# Shaping a minibinder against a cyanobacterial single-stranded DNA-binding protein

The target is the single-stranded DNA-binding protein of Tolypothrix sp. NIES-4075, possibly just one domain of it, and the binder is a 92-residue miniprotein.

Target sequence: MNYINKVMLVGRCGQEPDLKYFESGAVKGSMSIAVRLPYRSEQALWFDLVAWGNQAVVIGNYVRKGTQIAITGEFGFDRYMHHLYYFQQI

Starting binder: SNLKAKITVIEDKDGELWMFVIIGNFVLVLTAEKYTDETEKQAREIAKAFKKFLKEQPPDDENLMKFLIKQQLKYPKHTIAIFGPKPGEENQ

In silico complex, binder last:
Amino acid sequence: MNYINKVMLVGRCGQEPDLKYFESGAVKGSMSIAVRLPYRSEQALWFDLVAWGNQAVVIGNYVRKGTQIAITGEFGFDRYMHHLYYFQQI
Amino acid sequence: SNLKAKITVIEDKDGELWMFVIIGNFVLVLTAEKYTDETEKQAREIAKAFKKFLKEQPPDDENLMKFLIKQQLKYPKHTIAIFGPKPGEENQ
Repeated sequence: MNYINKVMLVGRCGQEPDLKYFESGAVKGSMSIAVRLPYRSEQALWFDLVAWGNQAVVIGNYVRKGTQIAITGEFGFDRYMHHLYYFQQI
Repeated sequence: SNLKAKITVIEDKDGELWMFVIIGNFVLVLTAEKYTDETEKQAREIAKAFKKFLKEQPPDDENLMKFLIKQQLKYPKHTIAIFGPKPGEENQ
């Protein structure tokens, strides 16, 4: 709210989503997205996407390797570096 | 094909807006921090804009990015996720 952390990405799902179910009832969805560089079609940038709750369920139901994804989210870090967390602004 | 939108709107336990839209082979997910008449109306405008986008533009990566930028500038309170057809289904 008192900061700006907004990321917009369009790309393709790499590794299919991995869903984890916790005793609390929480659901975490993790996946990768490959984003092609403009004017450099030989290379892709890879981002980790994490979603929770309803969004994690949507990812598990609709996303497979190669699915086109266009998202807004926010950039975050954890022990694996460079995580992207969309839908977790809430 | 006929682009009919199937829309589901939810206020979650934290008072946040969630809107799930199925249009053709695309899934659109919209969220806002607070469910109000205004944020719901704005989410419906984004969904309407996406339906129009799908009718008028090829949904390649560049056009989807332009769509996202336009909606984010116009409706900054909403988070947008778009999921395209599964591989091998976009031609059917």

The site centres on a target strand, Q68 to T72, which pairs with the binder's fourth strand. On one side, the binder's second helix covers target M8, V10 and A70. On the other, its sheet meets a target helix bearing V58 and Y62.

Every structure and binding effect here is computed, with none measured. Each round alters the baseline, the best binder so far.

## Round 1: P59→L + M65→I

Binder P59 makes a backbone hydrogen bond to target Q68, and M65 lies across target M8, L9 and V10. The pair comes out behind in the prediction. L59 only grazes Q68, I65 misses L9, and binder D61 loses its salt bridge to target R12. Proline's rigidity may help position the start of the helix.

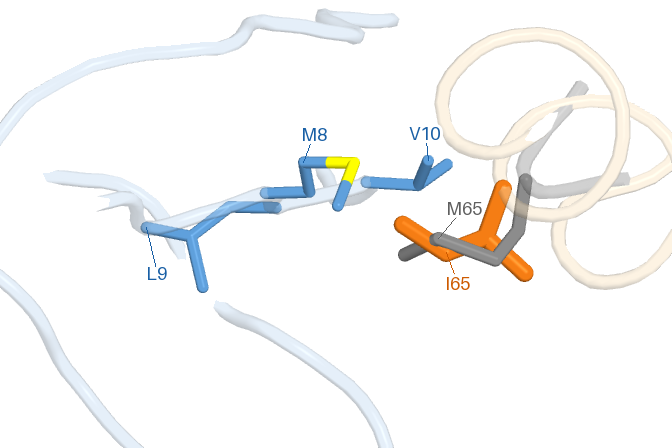
M65→I beside target M8, L9 and V10, with the old side chain gray, the new one orange and target residues blue. In every panel, a dashed line is a polar contact in that particular model; the text follows the consensus of the predictions, so the two can differ.

## Round 2: E33→K + M65→L

Binder E33 has no steady contact, while M65 covers target M8 to V10. This is predicted to be neutral, so the baseline stands. K33 stays clear of the target and L65 keeps M8 and V10, suggesting that reaching L9 is optional.

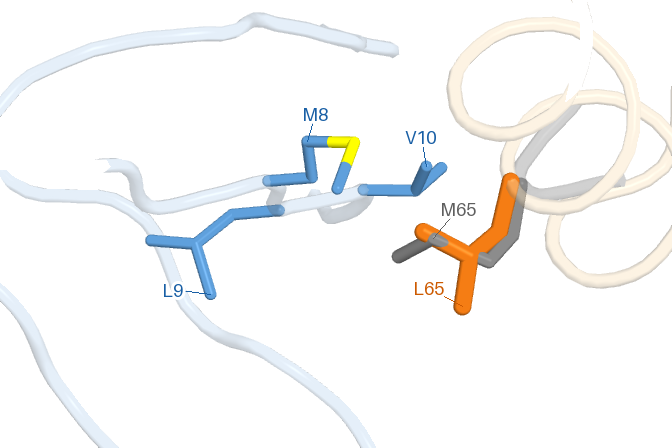
M65→L beside target M8, L9 and V10.

## Round 3: I69→V + Q72→W + A81→P

Binder I69 and Q72 rest on target M8, and A81 grazes target Q55, A70 and I71. The changes are expected to reduce affinity. Both M8 contacts survive and W72 adds target K6, but binder I80 loses its backbone pairing with target T72. Proline, a poor fit for strands, plausibly distorts its neighbour.

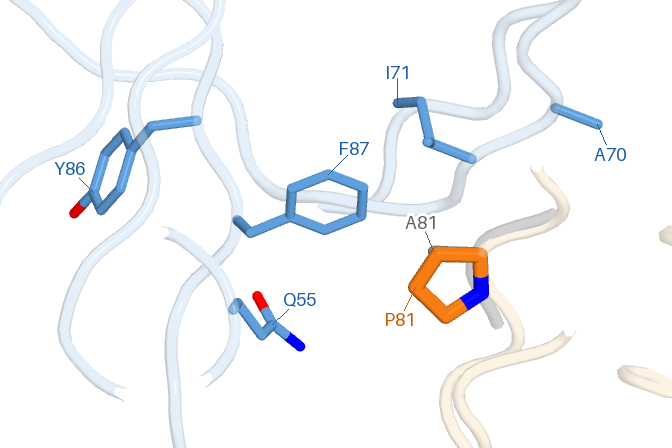
A81→P near target Q55, A70 and I71.

## Round 4: D61→S + F83→G

Binder D61 touches target V10, forms a salt bridge with R12 and hydrogen-bonds to Q68. Binder F83 nestles among target V58, I59, V63 and I69. The prediction puts this pair far behind. S61 keeps only V10, and glycine leaves the hydrophobic pocket empty. Either loss could be costly.

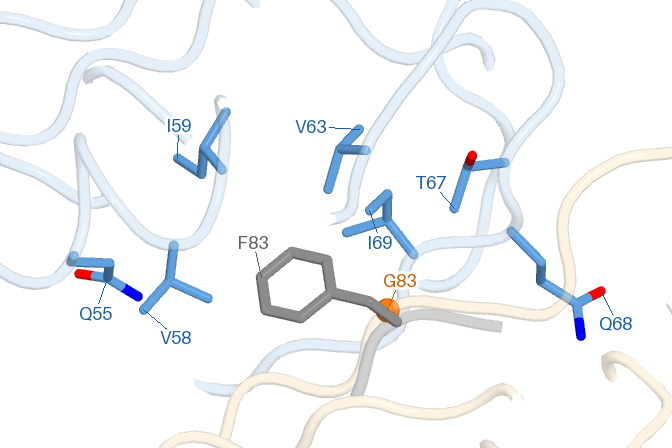
F83→G among target V58, I59, V63 and I69.

## Round 5: E33→M + L64→G

Binder E33 is clear of the target, whereas L64 sits against target V10, Q68 and A70. The result is predicted to be strongly deleterious. M33 finds no partner, G64 scarcely reaches V10, and the salt bridge to target R12 goes. Glycine probably both opens a cavity and loosens the helix.

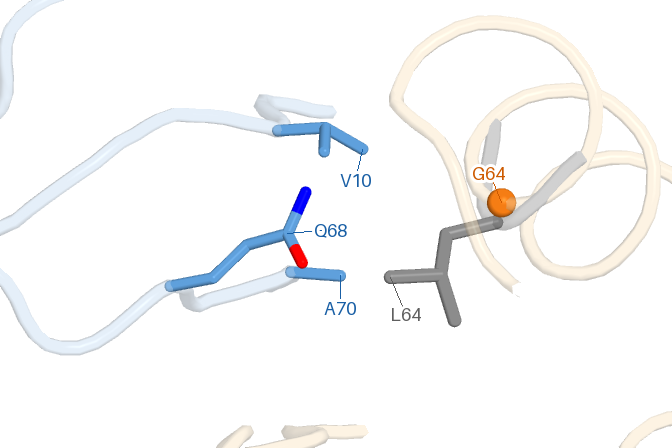
L64→G beside target V10, Q68 and A70.

## Round 6: E16→N + F26→Y + T79→S

All three are peripheral: binder E16 brushes target I90, F26 brushes Q68, and T79 brushes K6 and T72. Together they are expected to enhance affinity, and they become the baseline. N16 now settles against I90, while Y26 and S79 remain marginal. So small a contact difference hardly explains the gain.

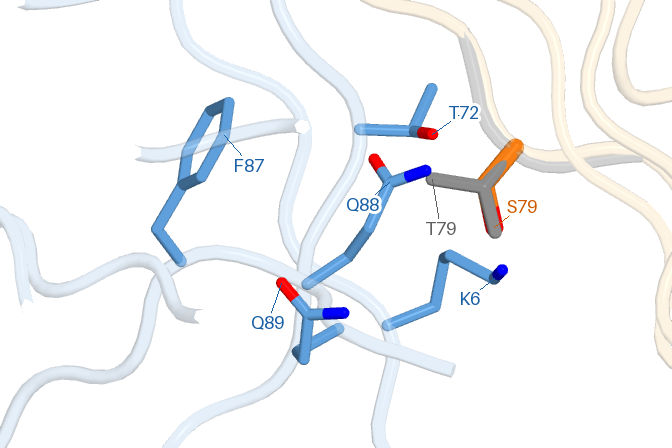
T79→S near target K6, T72 and Q88.

## Round 7: V27→D + D61→H + S79→I

Binder V27 leans on target Y62, D61 engages V10, R12 and Q68, and S79 lightly touches K6 and T72. A large drop in affinity is predicted. D27 still meets Y62, and I79 gains target F87 and I90. H61 hydrogen-bonds to the V10 backbone but gives up R12 and Q68, perhaps a poor trade.

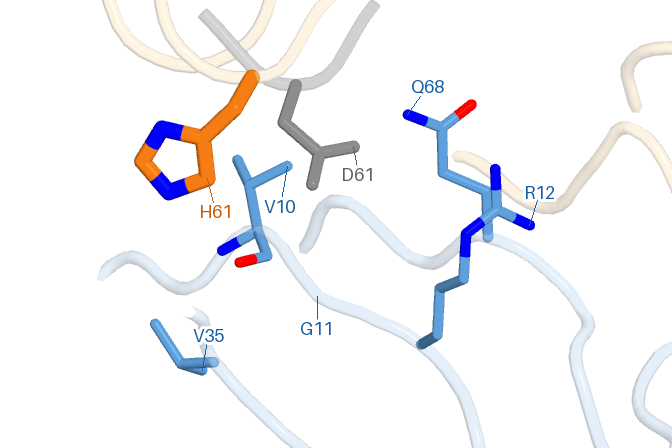
D61→H beside target V10, R12 and Q68.

## Round 8: D12→Y + F20→I + I82→S

Binder D12 grazes target I90, F20 covers N54 and V58, and I82 meets A70 through both backbone and side chain. These changes are predicted to be harmful. Y12 has no steady contact, I20 loses N54, and S82 keeps only the backbone bond. Reduced hydrophobic coverage is a likely cause.

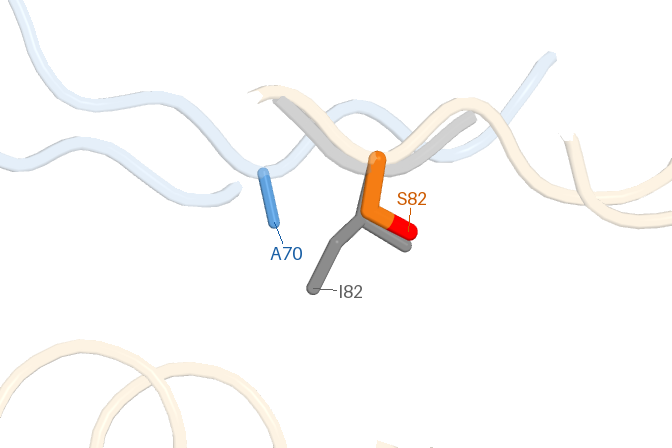
I82→S beside target A70.

## Round 9: A32→S + E33→R + L68→K

Binder A32 and E33 skim target I90, and L68 lies on target A70 and I71. This set comes out far behind in the prediction. R33 hydrogen-bonds to the I90 backbone and K68 to target T72, but binder P59's bond to target Q68 and the R12 salt bridge disappear. Placing a charge on this hydrophobic patch may cost more than the new bonds repay.

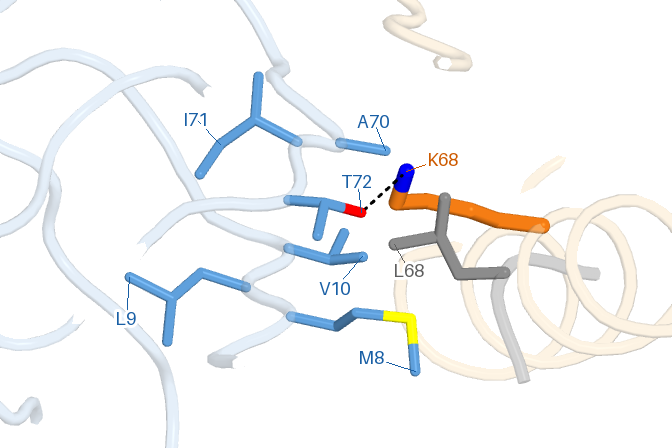
L68→K among target M8, A70, I71 and T72.

## Round 10: Y26→N + L64→R + M65→Y

Binder Y26 is just within reach of target Q68, while L64 and M65 share target V10 and its neighbours. Affinity is expected to fall. N26 loses contact, R64 leaves V10, Y65 keeps only V10, and binder P59 and D61 both lose their bonds to Q68. This face seems to suit aliphatic side chains better.

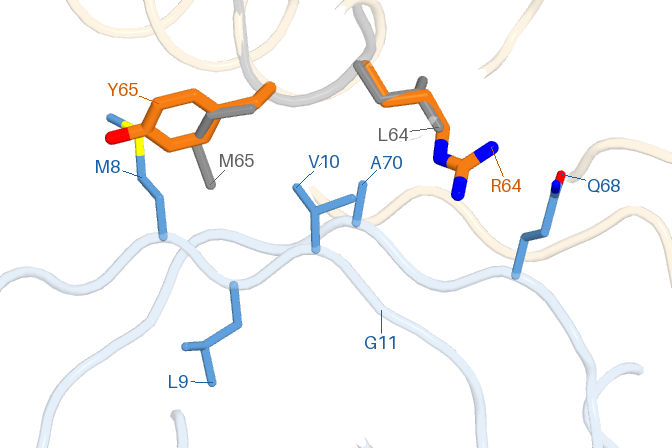
L64→R + M65→Y beside target M8, V10, Q68 and A70.

## Round 11: N16→P + V27→E + K86→Q

Binder N16 touches target I90, V27 touches Y62, and K86 sits near the like charge of target R64. The combination is predicted to be harmless but no better, and is not kept. P16 and E27 retain their contacts, while Q86 hydrogen-bonds to target T67 and the Y62 backbone. Position 27 can apparently accept an acid, which weakens the case against D27 in round 7.

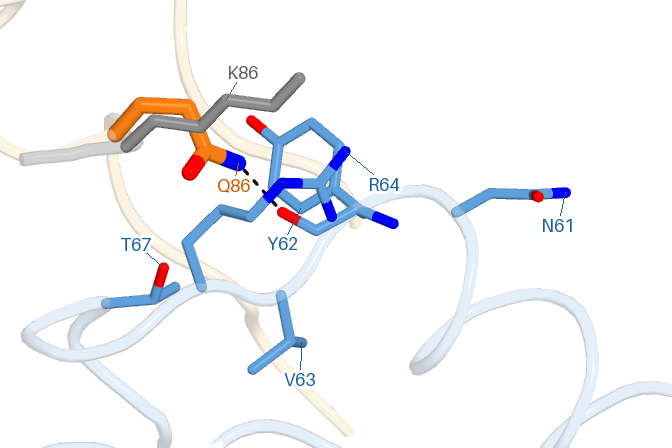
K86→Q near target Y62, R64 and T67.

## Round 12: I80→Y + A81→F + P85→D

Binder I80 pairs with target T72, A81 has only glancing contacts around I71, and P85 skims T67 and Q68. The prediction places this variant behind the baseline. Y80 keeps the pairing and F81 reaches target Q55, I59, I71 and Y86, but binder V29 leaves target V58 and binder L64 leaves target A70. The extra bulk may push existing contacts apart.

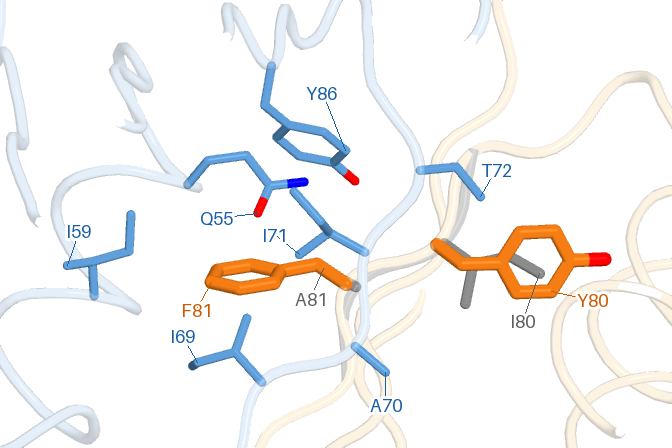
I80→Y + A81→F near target Q55, I59, I71, T72 and Y86.

## Round 13: D12→T + D61→G + L64→E

Binder D12 grazes target I90, while D61 and L64 both hold target V10 and Q68. The changes are predicted to be severely deleterious. The model finds no reliable placement for the binder, so contacts cannot be read. Removing aspartate's bonds while putting a charge in leucine's place plausibly undoes the helix's grip.

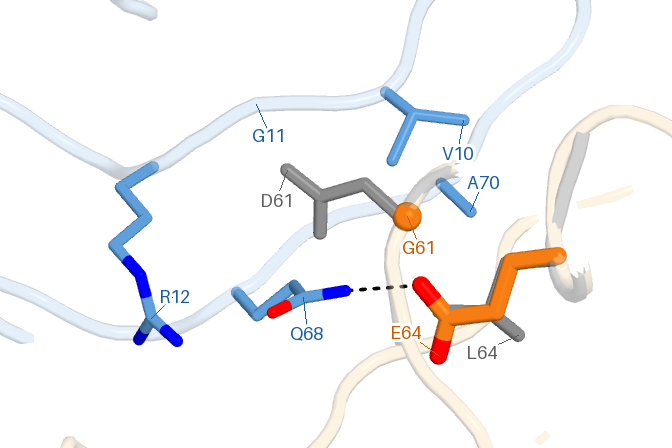
D61→G + L64→E with target V10, R12, Q68 and A70.

## Round 14: N16→K + W18→L

Binder N16 rests on target I90, and W18 on target N54 and Q55. The predicted effect is neutral, leaving the baseline in place. K16 loses contact and L18 keeps only N54, while binder T31 picks up Q55. This edge appears forgiving.

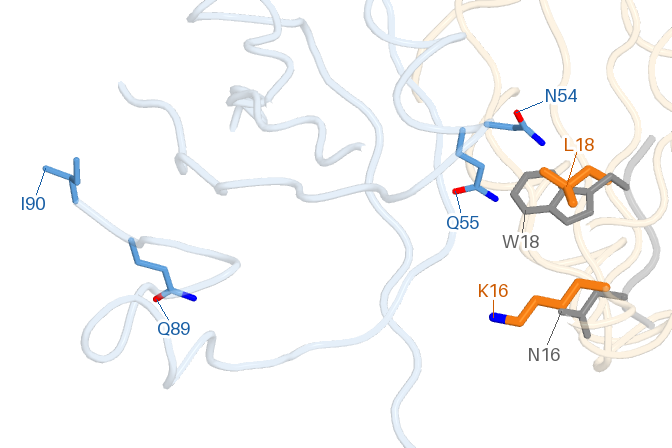
N16→K + W18→L near target N54, Q55 and I90.

## Round 15: I22→R + K86→R

Binder I22 hardly touches target Y62, and K86 lies close to target R64. The pair comes out ahead in the prediction and becomes the baseline. R22 stays marginal, but R86 hydrogen-bonds to the backbone of target K65 and rests on G66. Binder P85 and P87 now engage target R12, although D61's salt bridge and L64's contact with target A70 go. Arginine keeps the positive charge, so its reach and hydrogen bonding may be what reseats the loop.

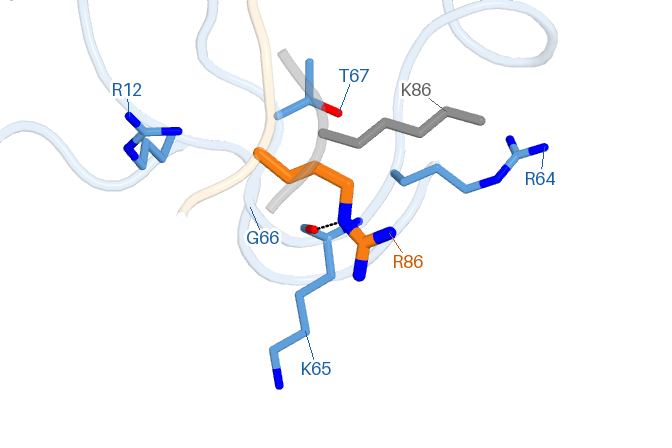
K86→R near target R12, R64, K65 and G66, with the old binder laid onto the new pose.

## Round 16: R22→T + L64→Y

Binder R22 grazes target Y62, and L64 touches target V10 and Q68. This is expected to reduce affinity. T22 has no steady contact. Y64 adds target A70, but the binder's hydrogen bonds from Y26 to target Q68, P85 to R12 and R86 to K65 are lost. The ring may be too large for this spot.

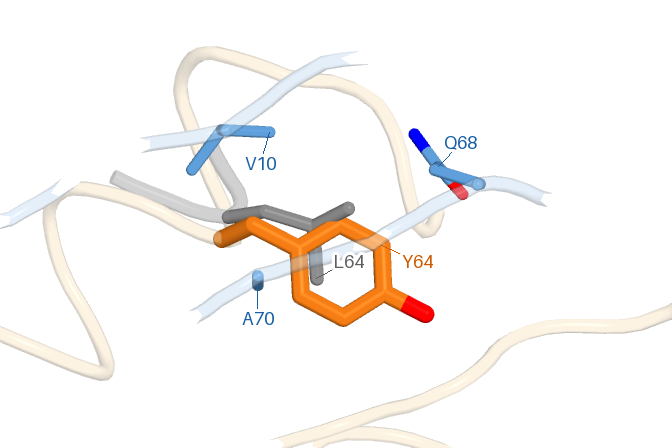
L64→Y beside target V10, Q68 and A70.

## Round 17: K13→E + R86→K

Binder K13 has no steady partner, while R86 holds target K65 and G66. The pair is predicted to be harmful. E13 makes no contact either, and K86 returns to the like charge of target R64. Binder P85 and P87 release target R12, though D61's salt bridge comes back. This supports a role for arginine at 86 without isolating it.

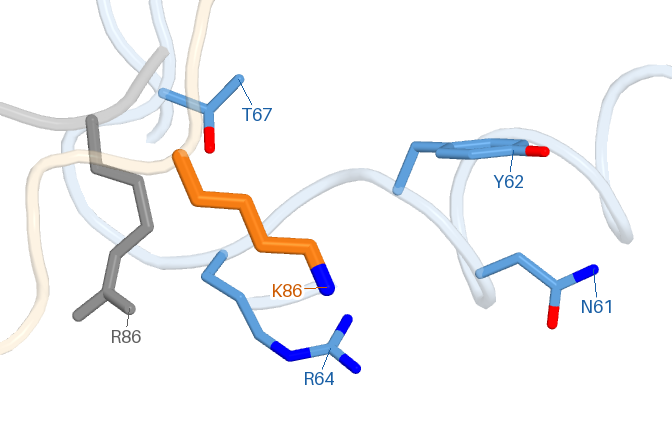
R86→K near target Y62, R64 and T67, with the old binder laid onto the new pose.

## Round 18: N16→V + I69→K

Binder N16 meets target I90, and I69 meets target M8. The variant falls behind in the prediction. V16 loses contact, K69 only grazes M8, and hydrogen bonds to target Q68 and R12 go. Since losing position 16's contact was tolerated in round 14, lysine beside the hydrophobic M8 is the likelier cause.

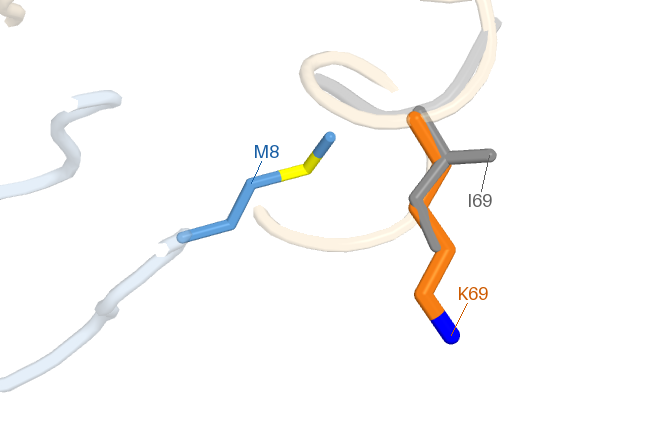
I69→K beside target M8.

## Round 19: K77→F + E90→D

Binder K77 brushes target M1, and E90 brushes target R12. The changes are expected to reduce affinity sharply. Neither new residue has a steady contact, and binder L64, L68 and I82 lose target V10, M8 and A70, respectively. The local contacts do not explain so wide a disturbance.

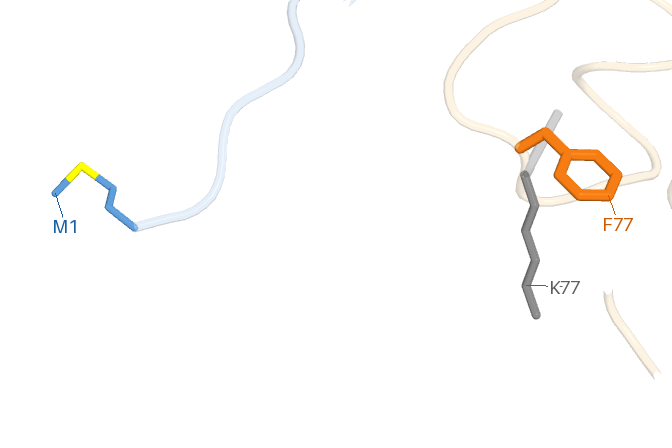
K77→F near target M1.

## The final design

The best design is the round 15 baseline, carrying E16→N + F26→Y + T79→S + I22→R + K86→R. It comes out far ahead of the start in the prediction, with a confidently modelled interface.

Final binder: SNLKAKITVIEDKDGNLWMFVRIGNYVLVLTAEKYTDETEKQAREIAKAFKKFLKEQPPDDENLMKFLIKQQLKYPKHSIAIFGPRPGEENQ

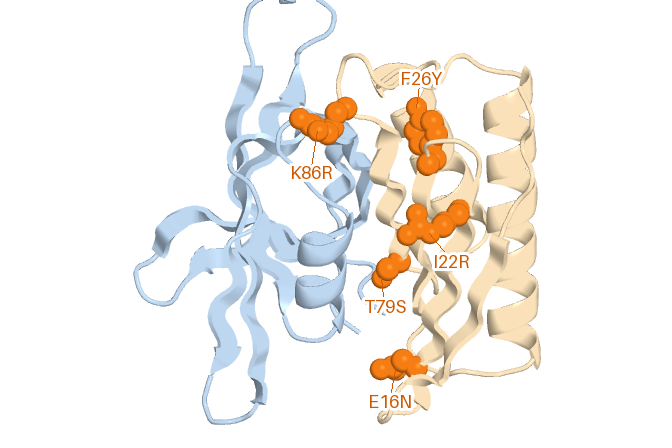
The final complex, with the target pale blue, the binder pale orange and side chains that differ from the start as orange spheres.

## What this target wants

The predictions favor a paired strand with hydrophobic packing on both sides. Binder I80, I82 and G84 bond to the backbone of target T72, A70 and Q68, while F83 fills the pocket around target V58, Y62, V63 and I69. On the helix, binder positions 64, 65, 68 and 69 suit aliphatic side chains over target M8, V10 and A70, with methionine or leucine at 65.

At the rim, the predictions favor binder P59 and D61, both bonding to target Q68, and arginine at 86 against the target's K65 backbone. The salt bridge to target R12 appears dispensable when the binder's loop engages that arginine instead. Binder positions 16, 18 and 27 allow some variety.

The things to avoid are glycine or charge in the hydrophobic contacts, proline at 81, and added aromatic bulk at 64 or 80 and 81. Because changes always came in groups, these preferences are inferences, but they repeatedly suggest that new contacts fail to pay when they displace the central ones.